Reshaping a nanobody against a diphthamide synthase domain protein

A tryptophan, with a proline and a cysteine following it in a loop, is the landmark of this site on the target, a bacterial diphthamide synthase domain-containing protein. The binder is a 118-residue nanobody. All structures here are computed, and each effect on binding is a prediction from the modelled interface, not a measurement.

Target sequence: MTISASTGIKRVLLSWSSGKDSAWTLYQLQQDPMVEVVGLLTTFNEEFNRSAIHGVRQQLLRLQAEAAGLPLIEIPLPWPCSNEQYESLMGTALDNARAQLKIDAVAFGDLYLEDIRSYREAKMQGTGLELLFPLWQIPTDQLARQMIAGGLKAAITCLDPRVMPEHFAGAQFSTRLLEDLPEAVDPCGENGEFHTFAWDGPMFSKPIAVVGGEVVKRDGFVYADLLLEDGP

Starting nanobody: QVKLEESGGGLVQAGGSLRLSCAASGRSLFVLSYGWFRQTPGKERELVAAILSGGGYYHYADSVKGRFTISRDNAKSTVYLQMNSLKPEDTAVYYCAALDDEILWWYWGPGTQVTVSS

The predicted pose of the binder on its target:
């Protein structure tokens, strides 16, 4: 980790996607005494936040940020959103974060997909912000086991039934799951085989209060919906 | 890598119909939205039609409403654009696009030419 010239502590904004990779990235950054994570950054679709399902998704992200003890910068996006609109809205959000949070860097939880990393690097060119990829190219079988051994709790929220059995939807991300995965499935799901929601771990002060919803097929994928526990 | 590939373009007379298809291949991509864009020389790509991947939400450019229909075949990971009552103004390169659910950026195909003769 590069030490900043002024204070020696790098102020980092973490791109947050709710899954195991973002959560583990947060934990790894927190282990570096020369790094301070000052906030989480996420995007959401403003139009769909009005539906019960999408509103629940955004509320879960806010609960994760609360449990992490970090502010959540939420960027509302229209639907459809052009790439030009995305760039403008993201640029404004990053300018505000530099002014208000004094960030030096943006971190991402990407593991080894070169096209995604190159895309982020191109979009951030000229911003003056350093890009960090703390989990980059760690062998995914080792990384998955490190996450589990480190106390990360996550559930499979969606999967591609063309590459893995549907019954994994809603399952916990565990050593048993890793042993039962077909050999061709990436242990971290990096090829899009599955996504997760992180509901507990060393990066959170308390578990996220979620309950399982329906398992449904949408658009050729299998989803295990998550719901909020009812509040007081 | 995510790859999108369009087919079904070509030359058609005004008033005619074409159906564009788009196949996705490569790594799995959890997609928020699929769309069709078009571009004429010297102009920026314009959104023609979009469909939310869960269904039920559609967007059409005013210039194509009532004439074009976007649809999906989830089983084949295929997106279609049915273009009816074609006009010479619809002449363009048509691009299939997929909006990544996580990074919220459109992946593009190489495009297919549609030419509508008067």
């Amino acid at each position: 980790m590069t030490i900043s010239a002024s204070t020696g502590i790098k102020r980092v904004l973490l791109s947050w996607s709710s899954g195991k990779d973002s959560a583990w990235t947060l934990y790894q950054l927190q282990q570096d005494p020369m790094v301070e994570v000052v906030g989480l950054l996420t995007t959401f679709n403003e139009e769909f936040n009005r539906s019960a399902i999408h509103g629940v998704r955004q509320q879960l992200l806010r609960l994760q940020a609360e449990a992490a003890g970090l502010p959540l910068i939420e960027i509302p996006l229209p639907w459809p959103c052009s790439n030009e609109q995305y760039e403008s809205l993201m640029g404004t959000a990053l300018d505000n974060a530099r002014a208000q949070l004094k960030i030096d860097a943006v971190a991402f939880g990407d593991l080894y997909l070169e096209d995604i990393r190159s895309y982020r690097e191109a979009k951030m060119q000229g911003t003056g912000l350093e890009l960090l990829f703390p989990l980059w190219q760690i062998p995914t079988d080792q990384l998955a086991r490190q996450m589990i051994a480190g106390g990360l709790k996550a559930a499979i929220t969606c999967l591609d039934p063309r590459v893995m059995p549907e019954h994994f939807a809603g399952a916990q991300f565990s050593t048993r799951l890793l042993e039962d995965l077909p050999e061709a499935v990436d242990p971290c799901g990096e090829n899009g085989e599955f996504h997760t929601f992180a509901w507990d771990g060393p990066m959170f002060s308390k578990p996220i209060a979620v309950v399982g919803g329906e398992v449904v097929k949408r658009d050729g994928f299998v989803y295990a919906d998550l719901l909020l526990e009812d509040g007081p | 890598q995510v790859k999108l590939e369009e087919s079904g373009g070509g030359l058609v007379q005004a008033g005619g119909s074409l159906r564009l298809s788009c196949a996705a291949s490569g790594r799995s991509l959890f997609v928020l939205s699929y769309g069709w864009f078009r571009q004429t020389p010297g102009k920026e790509r314009e959104l023609v039609a979009a469909i939310l991947s869960g269904g039920g939400y559609y967007h059409y450019a005013d210039s194509v409403k009532g004439r074009f229909t976007i649809s999906r075949d989830n089983a084949k990971s295929t997106v279609y654009l049915q273009m009816n009552s074609l006009k010479p103004e619809d002449t363009a390169v048509y691009y299939c696009a997929a909006l990544d659910d996580e990074i919220l950026w459109w992946y593009w195909g190489p495009g297919t030419q549609v030419t509508v003769s008067s």

Each round makes swaps in the parent, the best design so far. Residues belong to the binder unless marked as the target's, and numbering is sequential, not an antibody scheme.

In round 1, CDR3's Asp101 starts out salt-bridged to target Arg57, and Trp106 hydrogen-bonded to the target's Cys81 backbone. Do Asp101 to Met and Trp106 to His push predicted affinity up or down?

Result: Up, by prediction, and this becomes the parent. The pose shifts, Met101 has no steady partner, and His106 only grazes target Tyr119. The benefit may lie elsewhere, as Asn74 reaches target Arg162 and Phe221, and Leu104 meets target Asn83.

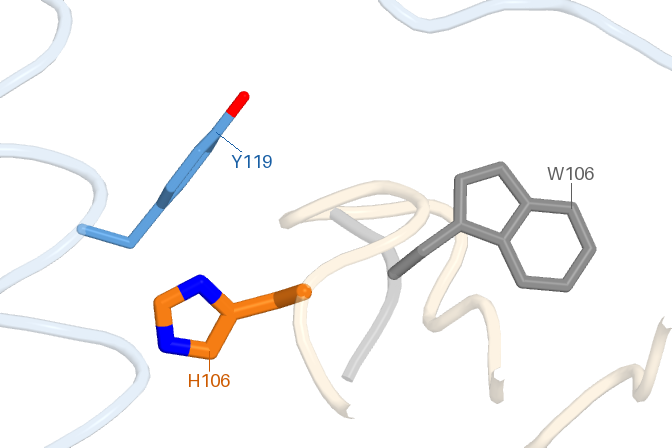
Trp106 to His near target Tyr119, with the old binder laid onto the new pose, the old side chain gray, the new one orange and the target blue. In every panel, a dashed line is a polar contact in that particular model; the text counts only contacts that most of the models share.

Round 2 tries Ser53 to Arg in CDR2, with Asp100 to Glu and Leu104 to Pro in CDR3. Ser53 has no steady contact, Asp100 grazes target Ile116, and Leu104 rests on target Asn83 and Tyr86. Would skipping this variant mean missing a predicted gain in binding?

Result: No, predicted binding is about the same, and the parent stays. Pro104 keeps leucine's partners and adds target Tyr119. The other positions remain peripheral, which may explain their tolerance.

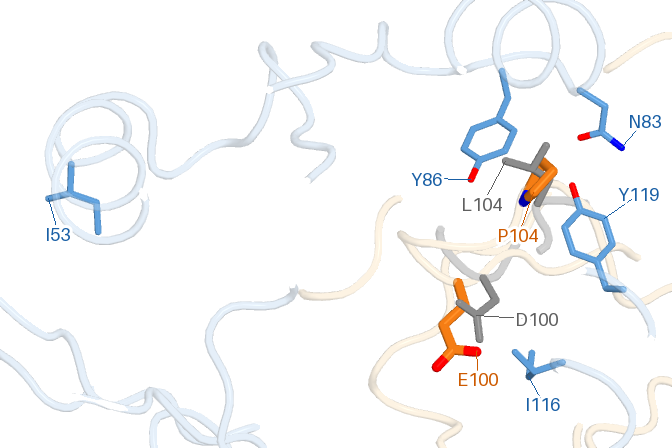
Leu104 to Pro and Asp100 to Glu, with target Asn83, Tyr86, Ile116 and Tyr119.

Round 3 brings Ile51 to Phe, Ile103 to Trp and Trp105 to Ser. CDR2's Ile51 brushes target Trp79. In CDR3, Ile103 has no steady partner, while Trp105 lies against target Asn83 and makes backbone-mediated hydrogen bonds with it and target Cys81. Is this variant predicted to be the better binder?

Result: No, it is predicted far worse and discarded. No reliable pose emerges. Losing Trp105's hold is a plausible cause, though two bulky additions could contribute.

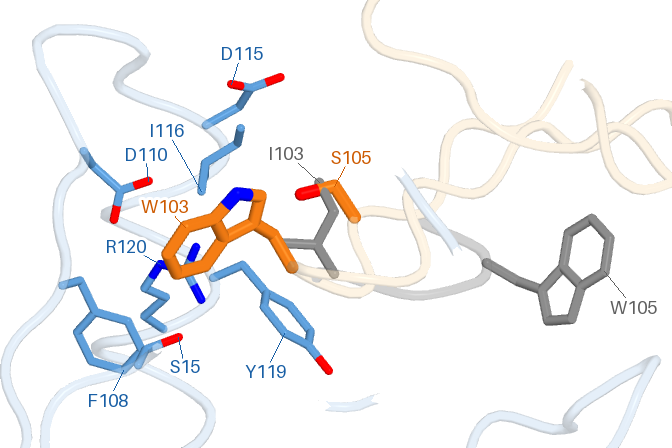
Ile103 to Trp and Trp105 to Ser, laid onto the earlier pose, near target Asp115, Ile116, Tyr119 and Arg120.

Round 4 pairs Tyr57 to Arg with Ile103 to Arg. CDR2's Tyr57 leans on target Phe48 and Trp79, while Ile103 is unengaged. Is this variant expected to bind less well than the parent?

Result: Yes, weaker binding is predicted, so the parent stays. Arg57 trades the aromatic contacts for a salt bridge with target Glu47. Arg103 reaches target Thr43, Phe44, Asn45, Leu77 and Tyr86, but Asn74 loses its partners. The losses may outweigh the gains.

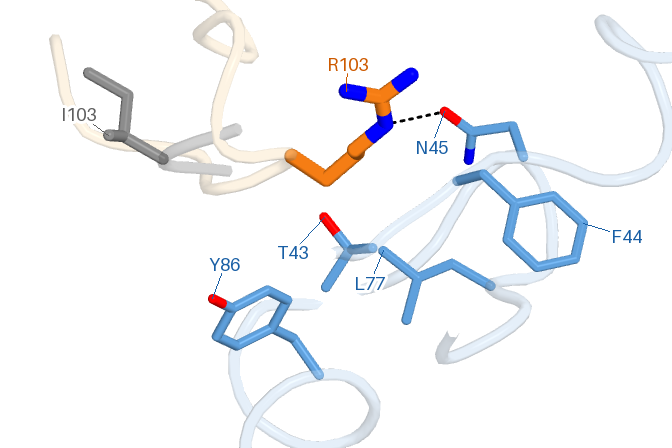
Ile103 to Arg among target Thr43, Phe44, Asn45, Leu77 and Tyr86, with the old binder superimposed.

Round 5 takes Ser33 to Arg in CDR1 and Leu99 to Met in CDR3, where the old residues skim target Trp79 and Cys81 respectively. Should I worry about binding?

Result: Yes, it is predicted to worsen, and neither swap is kept. Arg33 settles against target Trp79 and Met99 has no steady contact. These small changes do not explain the decline.

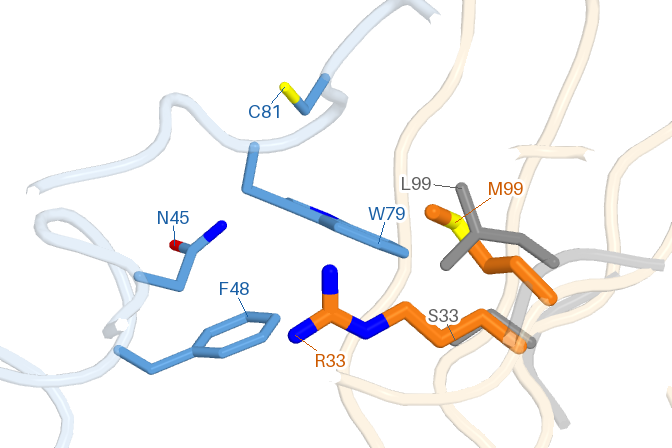
Ser33 to Arg and Leu99 to Met, with target Phe48, Trp79 and Cys81.

In round 6, CDR1's Arg27 starts against target Leu113, and Trp105 holds target Cys81 and Asn83. Are Arg27 to Tyr and Trp105 to Ser harmful or helpful?

Result: Very harmful, the prediction says, and the parent stands. Again the binder has no dependable pose. The swap shared with round 3 casts suspicion on losing Trp105, without isolating it.

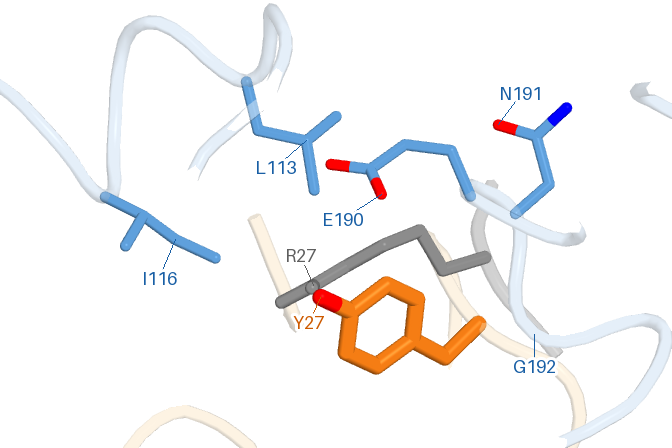
Arg27 to Tyr, with target Leu113, Glu190, Asn191 and Gly192.

Round 7 revisits Arg27, on target Leu113, and Ser33, at the edge of target Trp79. Which way do Arg27 to Lys and Ser33 to Asn move the computed affinity?

Result: Down, as modelled, so both are dropped. Lys27 lies against target Asn191 instead, Asn33 still only grazes the tryptophan, and Asn74 leaves target Phe221. Lost nonpolar contact may be the cost, since the charge is unchanged.

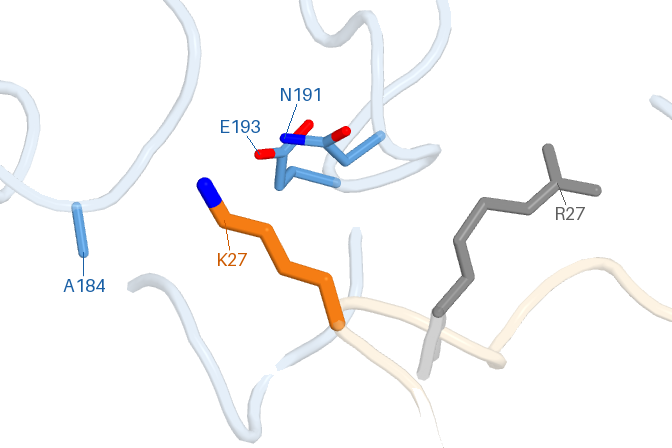
Arg27 to Lys near target Ala184, Asn191 and Glu193, with the old binder superimposed.

Round 8 combines Ser28 to Ile, Gly54 to Val and Ile103 to Arg. CDR1's Ser28 hydrogen-bonds to target Asp160, CDR2's Gly54 skims target Arg218, Asp219 and Tyr223, and Ile103 remains unengaged. Would leaving these out forfeit a design predicted to bind better?

Result: Yes, predicted binding improves, making this the parent. In a shifted pose, Ile28 meets target Phe221, Leu29 gains target Cys158, and Val54 makes only light contact. Arg103 hydrogen-bonds to target Thr43 and Asn45 and lies along target Phe44 and Leu77, a mixed patch that plausibly suits its long stem and polar tip. Given round 4, its value seems to depend on the accompanying swaps.

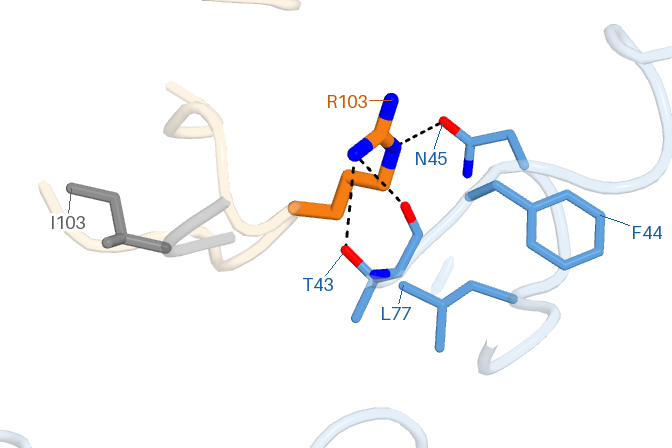
Ile103 to Arg among target Thr43, Phe44, Asn45 and Leu77, with the old binder superimposed.

By round 9, His106 nestles against target Asp115, Ile116 and Tyr119. Is the His106 to Trp variant predicted to bind better?

Result: No, far worse, and histidine stays. Trp106 bonds to the target's Cys81 backbone instead, and Glu102 loses its salt bridge with target Arg120. This lone swap suggests that the smaller, more polar ring fits that target helix better.

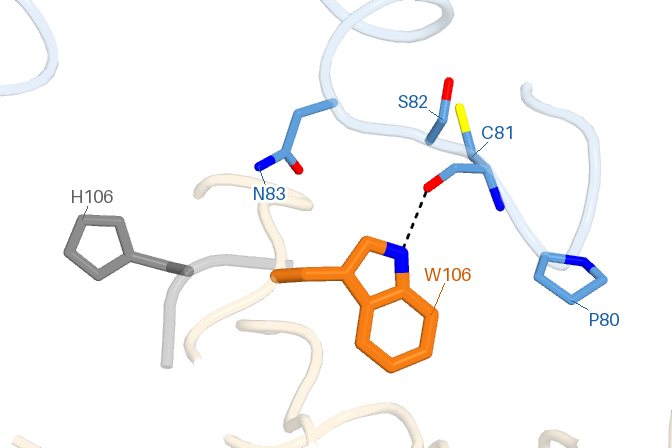
His106 to Trp beside target Pro80, Cys81, Ser82 and Asn83, with the old binder superimposed.

Round 10 concerns CDR1's Phe30, which rests on target Gly192 and His195. Would one expect Phe30 to Asp to weaken binding?

Result: No, better binding is expected, and this becomes the parent. Asp30 hydrogen-bonds to target His195. A polar partner seems to suit that histidine, enough to offset lost contacts with target Arg162 and Tyr119 elsewhere.

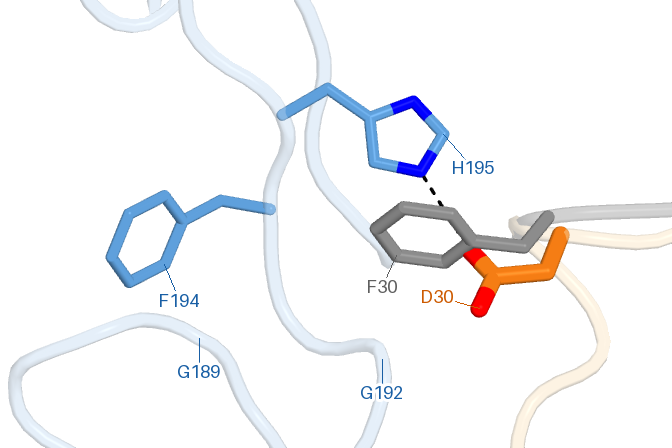
Phe30 to Asp, with target Gly192, Phe194 and His195.

Round 11 tries His59 to Tyr and Asp100 to Met. CDR2's His59 covers target Trp79 and Pro80, and Asp100 grazes target Ile116. Is there cause for concern?

Result: No, predicted binding is about unchanged, and the parent stays. Tyr59 keeps both partners, suggesting that either ring serves, while Met100 finds no steady contact.

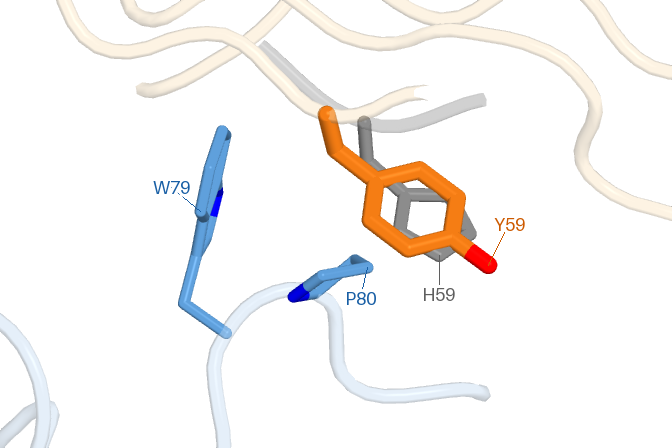
His59 to Tyr, with target Trp79 and Pro80.

In round 12, CDR1's Leu32 has no steady partner, and Tyr57 leans on target Phe48 and Trp79. Do Leu32 to Asp and Tyr57 to Arg hurt or help?

Result: They are predicted to help, giving a new parent. Asp32 and Met101 both reach target Ile53. Arg57 forms a salt bridge with target Glu47 and, unlike in round 4, keeps both aromatic contacts. That may explain the difference, although neither swap is tested alone.

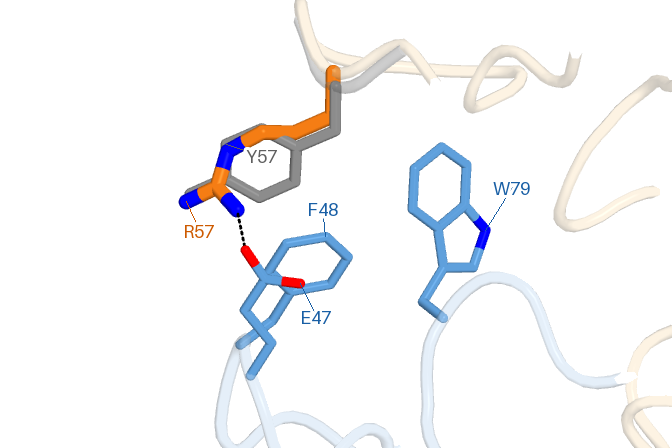
Tyr57 to Arg, with target Glu47, Phe48 and Trp79.

Round 13 makes Ile51 to Val, Arg103 to Tyr and Trp105 to Thr. Ile51 brushes target Trp79, and Trp105 holds target Cys81 and Asn83. Arg103 lies along target Phe44, Leu77 and Tyr86 and bonds to the target's Ser51 backbone. Does the modelled affinity rise or fall?

Result: Predicted affinity falls sharply, and the parent stays. Val51 changes little, but the pose shifts, with Tyr103 on target Ile116 and Arg120 and Thr105 merely grazing target Ile116. Giving up both CDR3 footholds is the likely reason.

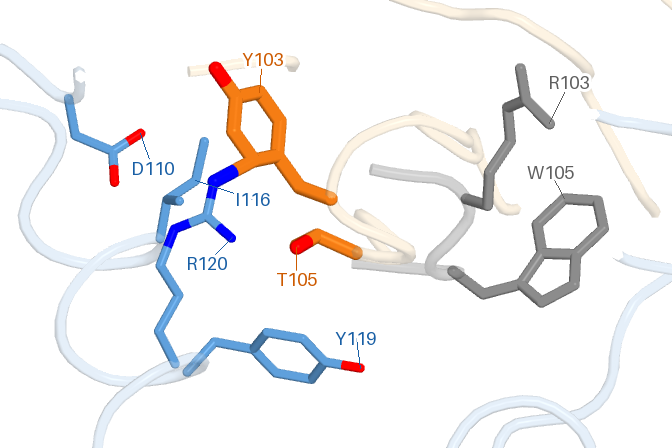
Arg103 to Tyr and Trp105 to Thr near target Ile116, Tyr119 and Arg120, with the old binder superimposed.

Round 14 brings Ile28 to Phe, Leu29 to Trp and Tyr107 to Lys. In CDR1, Ile28 touches target Arg162 and Phe221, and Leu29 sits among target Cys158, Leu159, Gly192, Phe194, His195 and Phe221. CDR3's Tyr107 skims target Asp115 and Ile116. Would passing over this variant mean missing an improvement?

Result: No, predicted binding declines steeply, so it is dropped. Trp29 loses target Cys158, Leu159 and Phe194, Phe28 only brushes target Arg162, and Asp30 loses its hydrogen bond. The rings are probably too bulky, and Lys107's new salt bridge with target Asp115 does not compensate.

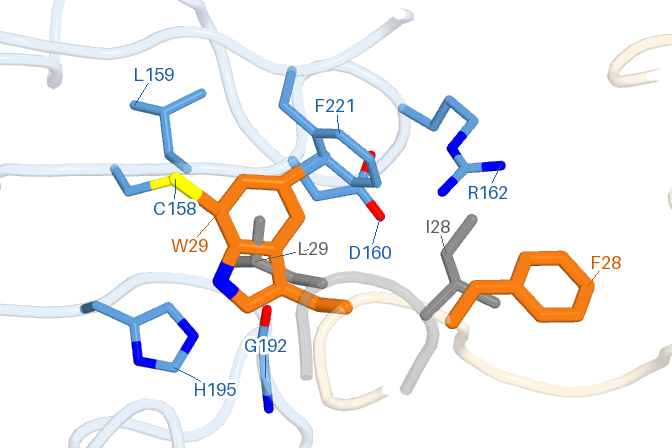
Leu29 to Trp and Ile28 to Phe, with target Cys158, Leu159, Arg162, His195 and Phe221.

In round 15, Ser33 hydrogen-bonds to target Trp79, and Val54 fits against target Arg218, Asp219, Phe221 and Tyr223. Should Ser33 to Gln and Val54 to Ile worry me?

Result: Yes, binding is predicted to worsen greatly, and the parent stays. Gln33 keeps the bond, but Ile54 retains only target Tyr223, and Arg72 loses its salt bridge with target Asp219. One or both positions may lack room for a larger side chain.

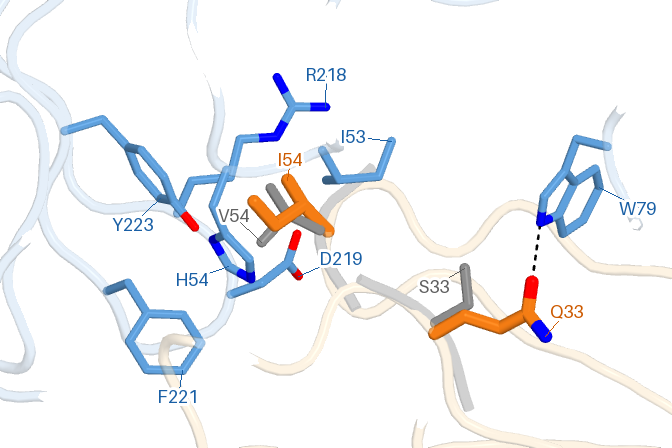
Val54 to Ile and Ser33 to Gln, with target Trp79, Arg218, Asp219, Phe221 and Tyr223.

In round 16, Met101 lies along target Ala52, Ile53 and His54, while His106 hydrogen-bonds to target Asp115 and touches target Ile116 and Tyr119. Are Met101 to Leu and His106 to Trp harmful or helpful?

Result: Harmful, by prediction, and neither is kept. The pose shifts, taking Leu101 to the patch around target Phe44 and Leu77, and Trp106 to target Asn83 and Tyr86. As in round 9, losing histidine's helix contacts probably contributes.

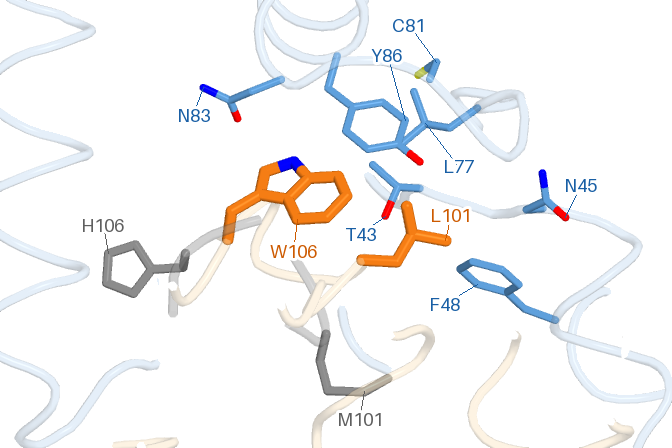
Met101 to Leu and His106 to Trp, with target Thr43, Phe48, Leu77, Asn83 and Tyr86.

The best design overall comes from round 12 and is predicted to bind far better than the start, with a confidently modelled interface. It carries Ser28 to Ile, Phe30 to Asp, Leu32 to Asp, Gly54 to Val, Tyr57 to Arg, Asp101 to Met, Ile103 to Arg and Trp106 to His.

Final sequence: QVKLEESGGGLVQAGGSLRLSCAASGRILDVDSYGWFRQTPGKERELVAAILSVGGRYHYADSVKGRFTISRDNAKSTVYLQMNSLKPEDTAVYYCAALDMERLWHYWGPGTQVTVSS

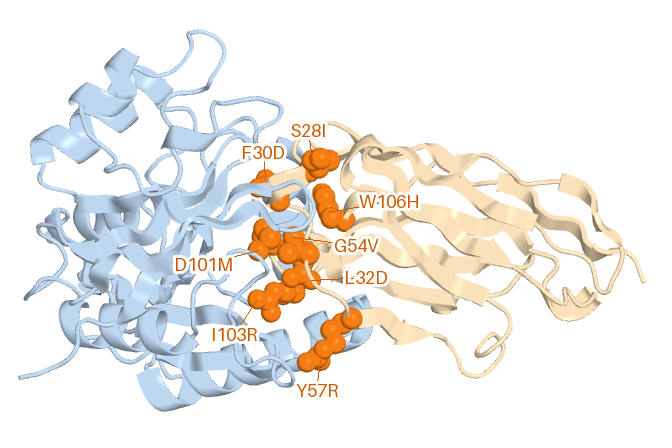
The whole final complex, with the target pale blue, the binder pale orange and the changed side chains as orange spheres.

What does this target want from a binder? The predictions most clearly favor two residues tested alone: compact His106 against the target helix bearing Asp115, and Asp30 as a hydrogen-bond partner for target His195.

On the less direct evidence of combined swaps, they favor Trp105 beside target Cys81 and Asn83, and modest aliphatic side chains at 28, 29 and 54 around target Phe221. In the right company, they also favor Arg103 along target Phe44 and Leu77, Met101 on target Ile53, and an Arg57 that pairs with target Glu47 while still covering target Phe48 and Trp79. Positions 53, 59, 100 and 104 appear to tolerate the swaps tried. The predictions argue against small polar residues at 105, tryptophan at 106, large rings at 28 and 29, and the tested combinations that replace Arg27 or enlarge Ser33.